The target was a DUF5130 family protein from Actinomycetota. The site lay near its N-terminus, where an opening loop, a helix and a beta strand come together.

Target sequence: MLAGDSLTTDDVERIEVTVARERARCGVDFSVYVGALEQGRDTALALHAELGEAADDAVLVAVDPGARSTEIVTGAKARRWVDDRACALAALAMISSLSGGDLVGGICHGLTTLGDQARHPQALHTDQP

The binder was a nanobody, starting from this sequence: QVQLQESGGGLVQSGGSLRLSCAASRNIFIPNSRGWYRQAPGNQRELVASITGNGGTYYVDSVKGRFTISRDIAENTVYLQMNSLNPEDTAVYYCKGTLRGSFIMAEYWGKGTQVTVSS

This is the structural model for those sequences.
Amino acid sequence: MLAGDSLTTDDVERIEVTVARERARCGVDFSVYVGALEQGRDTALALHAELGEAADDAVLVAVDPGARSTEIVTGAKARRWVDDRACALAALAMISSLSGGDLVGGICHGLTTLGDQARHPQALHTDQP
Amino acid sequence: QVQLQESGGGLVQSGGSLRLSCAASRNIFIPNSRGWYRQAPGNQRELVASITGNGGTYYVDSVKGRFTISRDIAENTVYLQMNSLNPEDTAVYYCKGTLRGSFIMAEYWGKGTQVTVSS
Repeated sequence: MLAGDSLTTDDVERIEVTVARERARCGVDFSVYVGALEQGRDTALALHAELGEAADDAVLVAVDPGARSTEIVTGAKARRWVDDRACALAALAMISSLSGGDLVGGICHGLTTLGDQARHPQALHTDQP
Repeated sequence: QVQLQESGGGLVQSGGSLRLSCAASRNIFIPNSRGWYRQAPGNQRELVASITGNGGTYYVDSVKGRFTISRDIAENTVYLQMNSLNPEDTAVYYCKGTLRGSFIMAEYWGKGTQVTVSS
């Protein structure tokens, strides 16, 4: 995010509601970072590590609005539920919204995609009738 | 809304002093760290000074001993006192702040304030 840009209080609340919903739905500890990723994925890895003892259970969705890029970092324990394919699909879901300038919608779409793709204890059960 | 507003820039003679202020529109909710960055023409933006939630400070070597970062928690404002200024300090100075929710962290930048040090 470049100088002068910011999320509103309503924007933060919308993202927080989405995170809470997806955490409850799939049992994965999602967190969101919005801001510069000056070293790309290395920056996202450092941000994830700053979660401390919670990092192993956490999935960080990091978004750089200025670069229109995202990085998704999964903790060692979280990888049981959210694999690299799920992260790739979520990043793709975010890209068109970020390109269109819809930061909040992109973040929420990515979170929803992660929740949809996460493995549940009953992963063979689908949203079928 | 969360917005950062810098003030205190301007033109000053070499050896002079300026005090920059960075206020957040939301009081008390950006506590963990705040930093001042600067960008001179043709250069990359660089960290100048930062202050953490427990009061720890960091300074880039070129300003150590001359610049002091401080905060007023009640006003949610961070200051950069710049003493013994020289022409190499000429730059746009940006404040960076952090907005935290239960599950989100967002970094915000101010629009910047120009500091010009004449020889």

Every complex described here was modelled, so structures and binding outcomes alike are predictions rather than measurements. Residues are numbered sequentially along each chain, not by an antibody scheme.

In the starting model, the nanobody's CDR3 loop lay along the target's strand, with Phe103, Met105 and Glu107 forming backbone hydrogen bonds to target Val32 and Val34. Each mutant was compared with the parent sequence, meaning the best design up to that point, and its mutations were kept only if it did better.

The first mutation, Arg26Thr in CDR1, was expected to make little difference. Neither residue held a steady contact with the target.

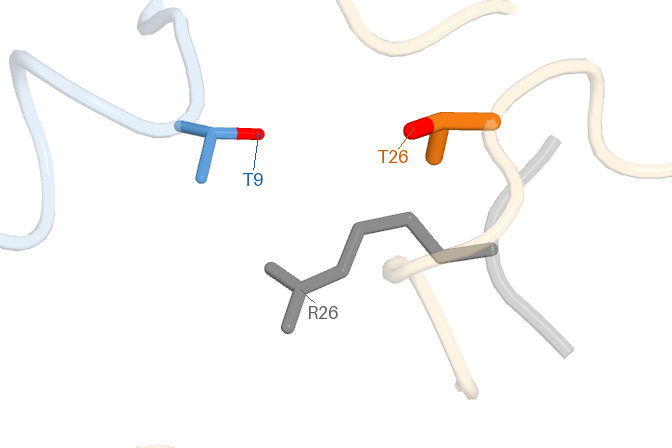
Arg26Thr near target Thr9, with the old side chain gray, the new one orange and the target blue. Here and below, any dashes link polar atoms that lie close in one sampled model; a bond that most other predictions lack is treated as absent in the text.

Glu107Asn with Tyr108Trp, in CDR3, also came out about even. Asparagine kept glutamate's contacts with target Tyr33 and Val34, whereas tryptophan lost tyrosine's hold on target Ser6 and Leu7. The nanobody shifted and brought its Phe29 against target Val12, which may have offset the loss.

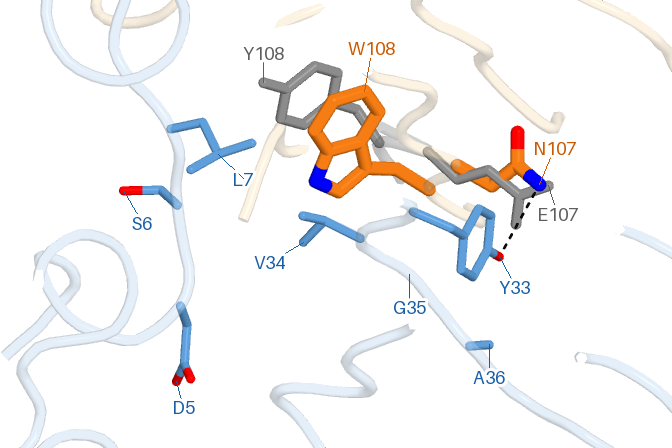
Glu107Asn and Tyr108Trp with target Ser6, Leu7, Tyr33 and Val34.

Phe103Pro with Met105Asp was expected to hurt. Phe103 had rested against Glu16, Val19, Ala20 and Arg23 of the target, and Met105 against its Tyr33. The mutant could not be placed reliably. Proline lacks a backbone NH and aspartate is a poor strand former, so either could have disturbed the strand pairing.

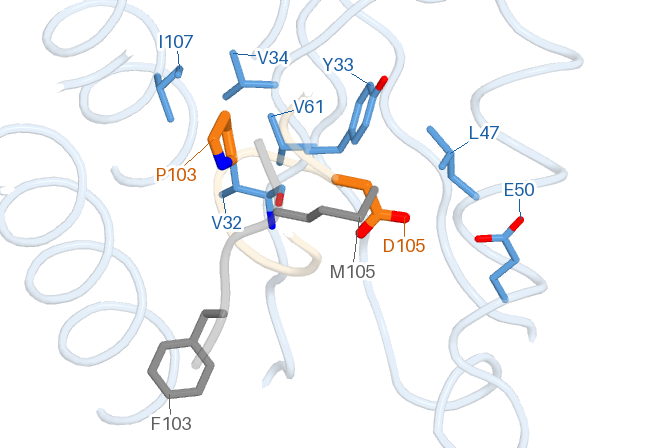
Phe103Pro and Met105Asp laid onto the parent's pose, with target Val32, Tyr33 and Val34.

The prediction also went against Ser102Pro with Ile104Phe. Both original backbones had hydrogen-bonded to target Glu16, and Ile104 had nestled among target Ile15, Glu16 and Val32. No dependable complex emerged, but proline may have removed a bond, or phenylalanine may have crowded the space between helix and strand.

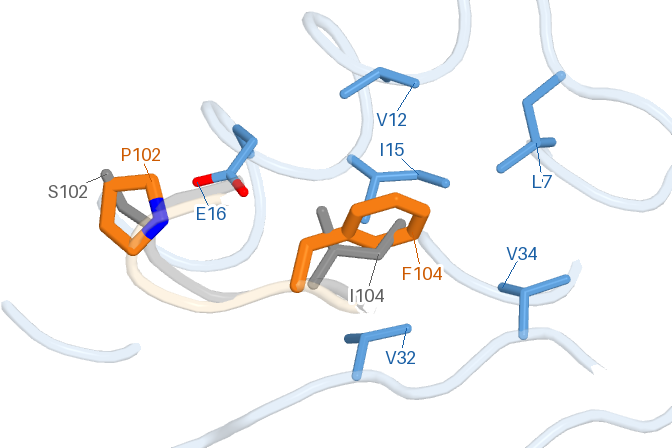
Ser102Pro and Ile104Phe with target Ile15, Glu16 and Val32.

On its own, Phe103Gln was expected to hurt. The binding geometry became uncertain, perhaps because a flexible, polar side chain could not replace the ring's packing against the target's helix in this parent sequence.

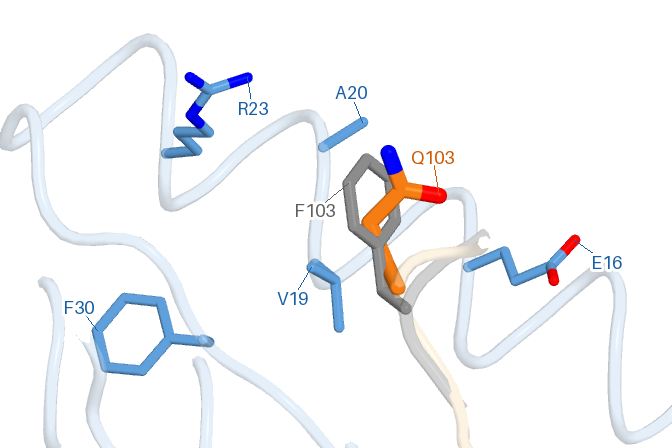
Phe103Gln with target Glu16, Val19, Ala20 and Arg23.

Combining Phe103Ser with Ile104Val was likewise predicted to weaken binding. Both mutations shrank side chains that had touched the target's helix, but without a trustworthy model of the new contacts, neither could be singled out.

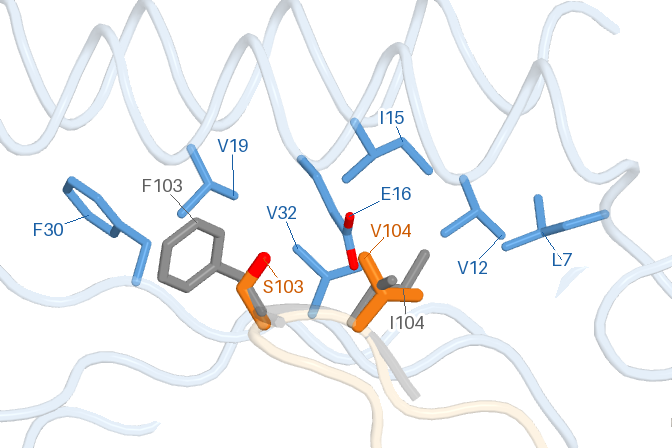
Phe103Ser and Ile104Val with target Ile15, Glu16, Val19 and Val32.

Next came Gly101Tyr with Ala106Asn, a CDR3 pair expected to hurt. Gly101 had only grazed target Glu16, and Ala106 had just reached target Leu7 and Val34. The mutant's placement was unresolved. Losing glycine's flexibility, or putting a polar amide beside two hydrophobic residues, could have been responsible.

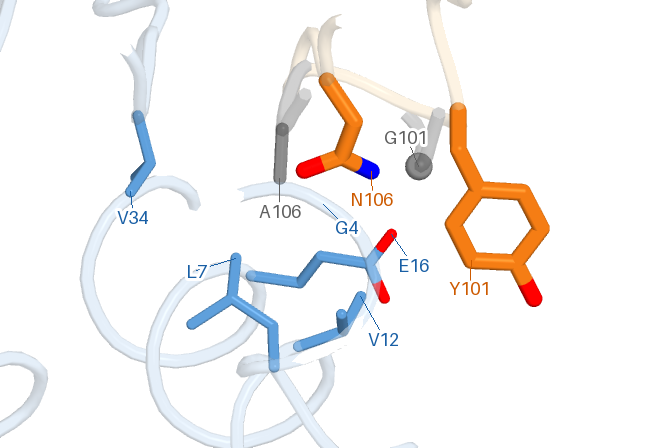
Gly101Tyr and Ala106Asn with target Leu7, Glu16 and Val34.

Ala106Val alone was expected to help. Valine packed against target Leu7 and Val34, where alanine had fallen short. Its two extra methyl groups probably filled a small hydrophobic gap, and its branched shape suits a strand. This mutant became the parent sequence.

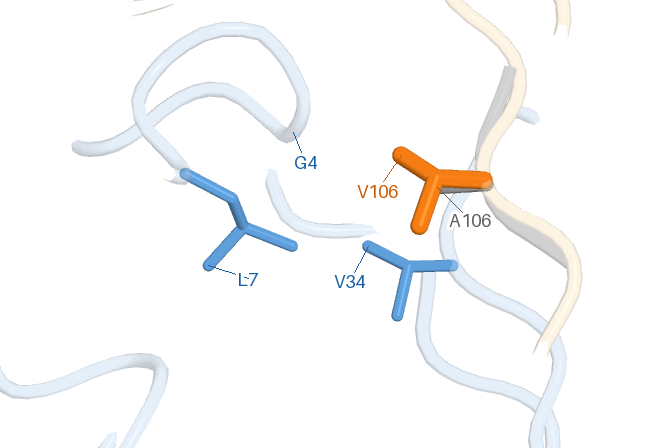
Ala106Val with target Gly4, Leu7 and Val34.

Asn27Ser in CDR1, together with Phe103Ile, was predicted to hurt. Asn27 had merely brushed target Thr8, so the more involved position 103 was the likelier cause, although the mutant gave no reliable structure in which to check.

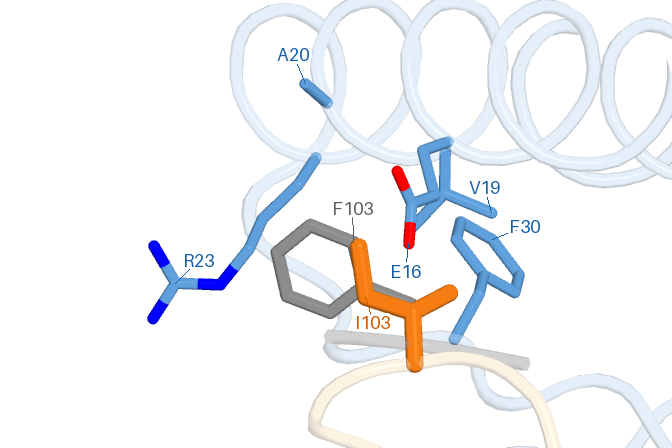
Phe103Ile with target Glu16, Val19, Ala20 and Arg23.

Weaker binding was also expected from Leu99Met with Phe103His. These CDR3 mutations replaced a leucine that had leaned on target Val12 and gave position 103 a smaller, more polar ring. The resulting model was too uncertain to explain the loss.

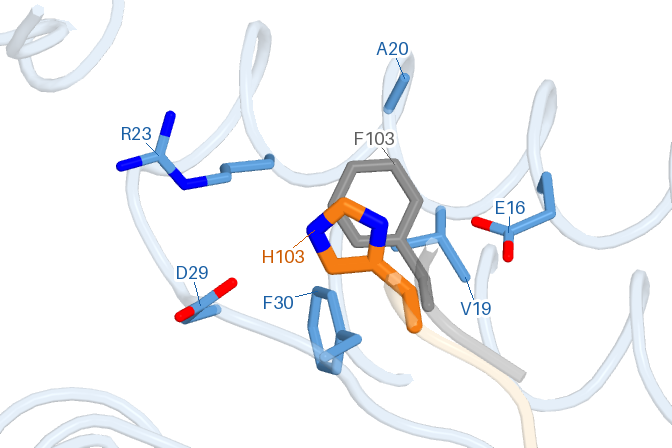
Phe103His with target Glu16, Val19, Ala20 and Arg23.

At the same positions, Leu99Tyr with Phe103Tyr was expected to help. Tyr103 preserved phenylalanine's contacts with the target's helix and strand, while Tyr99 touched target Val12 more lightly than leucine had. The contacts did not explain the gain. Both tyrosines joined the parent sequence.

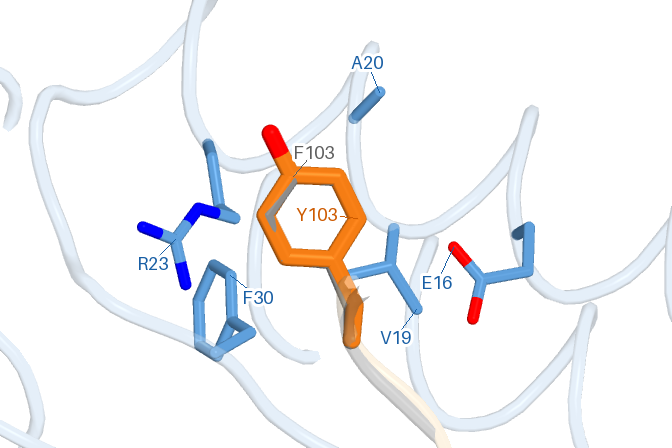
Phe103Tyr with target Glu16, Val19, Ala20 and Arg23.

Ser102Gly with Val106Phe was expected to hurt. Glycine lost the backbone hydrogen bond to target Glu16, and phenylalanine lay against target Val12 instead of Leu7 and Val34. The nanobody moved, gaining some contacts through CDR3 but losing those of Gln3 and Phe29. The ring may have been too large for valine's niche.

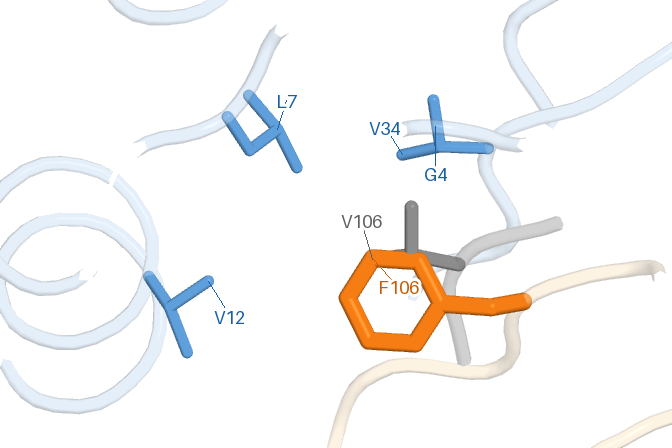
Val106Phe with target Leu7, Val12 and Val34.

Back in CDR1, Phe29Pro was expected to help a great deal. Proline kept phenylalanine's packing against target Thr9 and Val12 but gave up a backbone hydrogen bond with target Leu7. In exchange, the backbones of binder Asn27 and Ile28 bonded to target Thr9, and Tyr99 settled against target Val12. Proline's rigidity plausibly held the loop in a shape that matched the start of the helix. The mutation was carried forward.

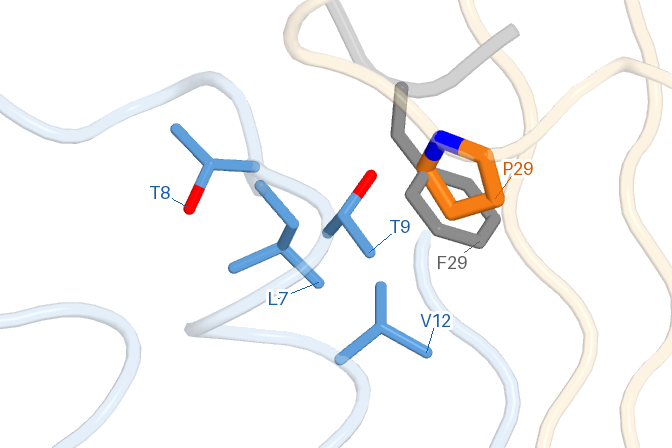
Phe29Pro with target Leu7, Thr8, Thr9 and Val12.

Tyr103Ser with Met105Thr was predicted to help as well. Serine retained only the contact with target Val19 and the backbone pairing with Val32, while threonine kept all of methionine's contacts. Elsewhere, the binder's Gln3, Glu107 and Tyr108 gained contacts with target Ser6, though Tyr99 eased off target Val12 and Ile104 lost its hydrogen bond to target Glu16. Threonine's preference for strands may have contributed, but it was never tested alone. Both mutations entered the parent sequence, so a ring at 103 was dispensable in this setting.

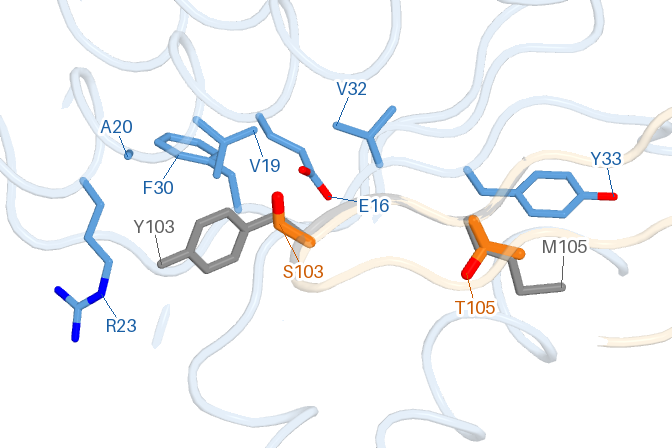
Tyr103Ser and Met105Thr with target Glu16, Val19, Val32 and Tyr33.

Ile104Pro with Tyr108His was expected to hurt badly. Ile104 had bridged the target's helix and strand, and Tyr108 had held target Ser6 and Leu7. No credible arrangement was found for the mutant. Proline may have distorted the paired strand, and histidine may have been too short to stand in for tyrosine.

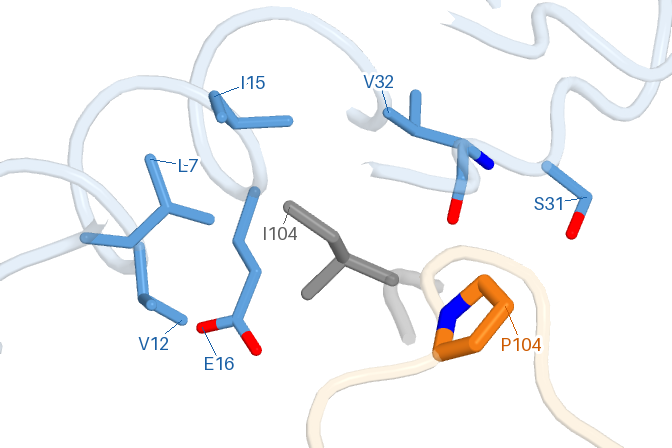
Ile104Pro with target Ile15, Glu16 and Val32.

For Ile28Ser in CDR1, the expectation was weaker binding. The backbone hydrogen bond to target Thr9 disappeared, leaving serine only skimming that region. Despite gains elsewhere, the binder's Gln3 and Glu107 also lost their bonds to target Ser6. Isoleucine may therefore have mattered by positioning the loop.

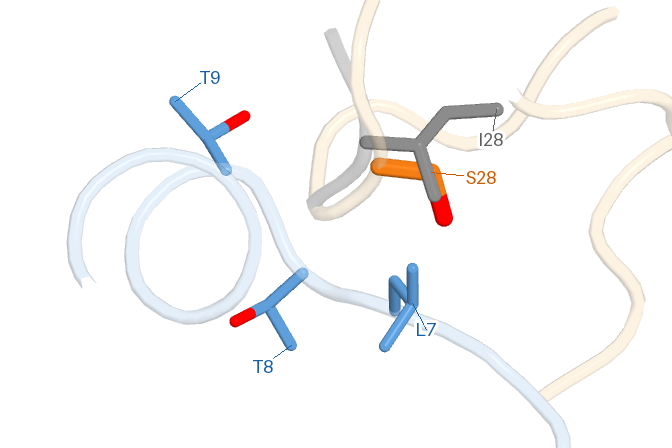
Ile28Ser with target Leu7, Thr8 and Thr9.

Val106Lys was expected to hurt severely. Lysine lay against target Leu7 rather than Val34, the nanobody shifted, and its hold on target Ser6 loosened. A long, charged side chain was probably a poor match for this small hydrophobic space.

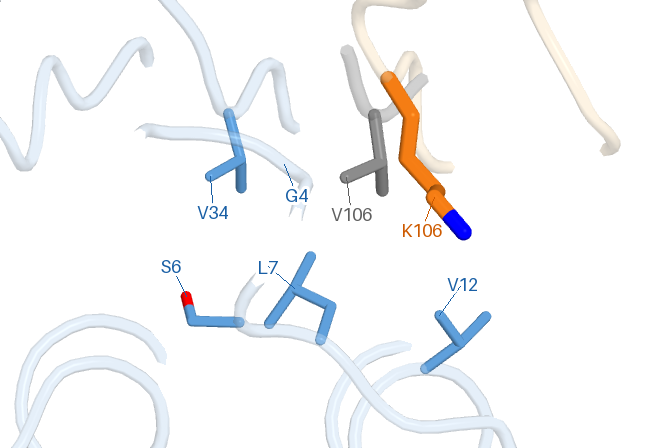
Val106Lys with target Ser6, Leu7 and Val34.

The best design overall carried Phe29Pro, Leu99Tyr, Phe103Ser, Met105Thr and Ala106Val. Its interface was modelled with confidence, and it was predicted to bind far better than the starting nanobody.

Final sequence: QVQLQESGGGLVQSGGSLRLSCAASRNIPIPNSRGWYRQAPGNQRELVASITGNGGTYYVDSVKGRFTISRDIAENTVYLQMNSLNPEDTAVYYCKGTYRGSSITVEYWGKGTQVTVSS

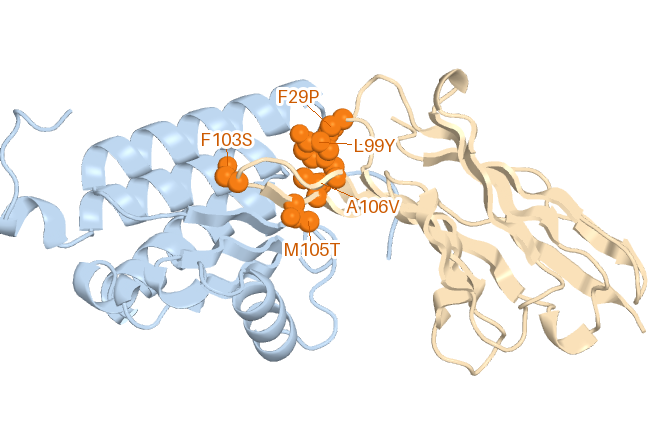
The final complex, with the target pale blue, the binder pale orange and the side chains that differ from the start as orange spheres.

For this target, the predictions favored a CDR3 whose backbone at positions 103, 105 and 107 paired with target Val32 and Val34. Between those positions they favored branched hydrophobic side chains: isoleucine at 104 against target Ile15 and Val32, and valine at 106 against target Val34. On either side, Ser102 bonded to target Glu16 and Tyr108 held target Ser6 and Leu7. In CDR1, proline at 29 and isoleucine at 28 went with backbone bonds to target Thr9.

Position 103 depended on context, with phenylalanine or tyrosine serving beside Met105, and serine serving in a later design with Thr105. The clearest things to avoid were lysine at 106, serine at 28 and, at least in the starting sequence, glutamine at 103. Proline at 102 to 104 and phenylalanine at 104 or 106 also looked unfavorable, although each was tried only alongside another mutation.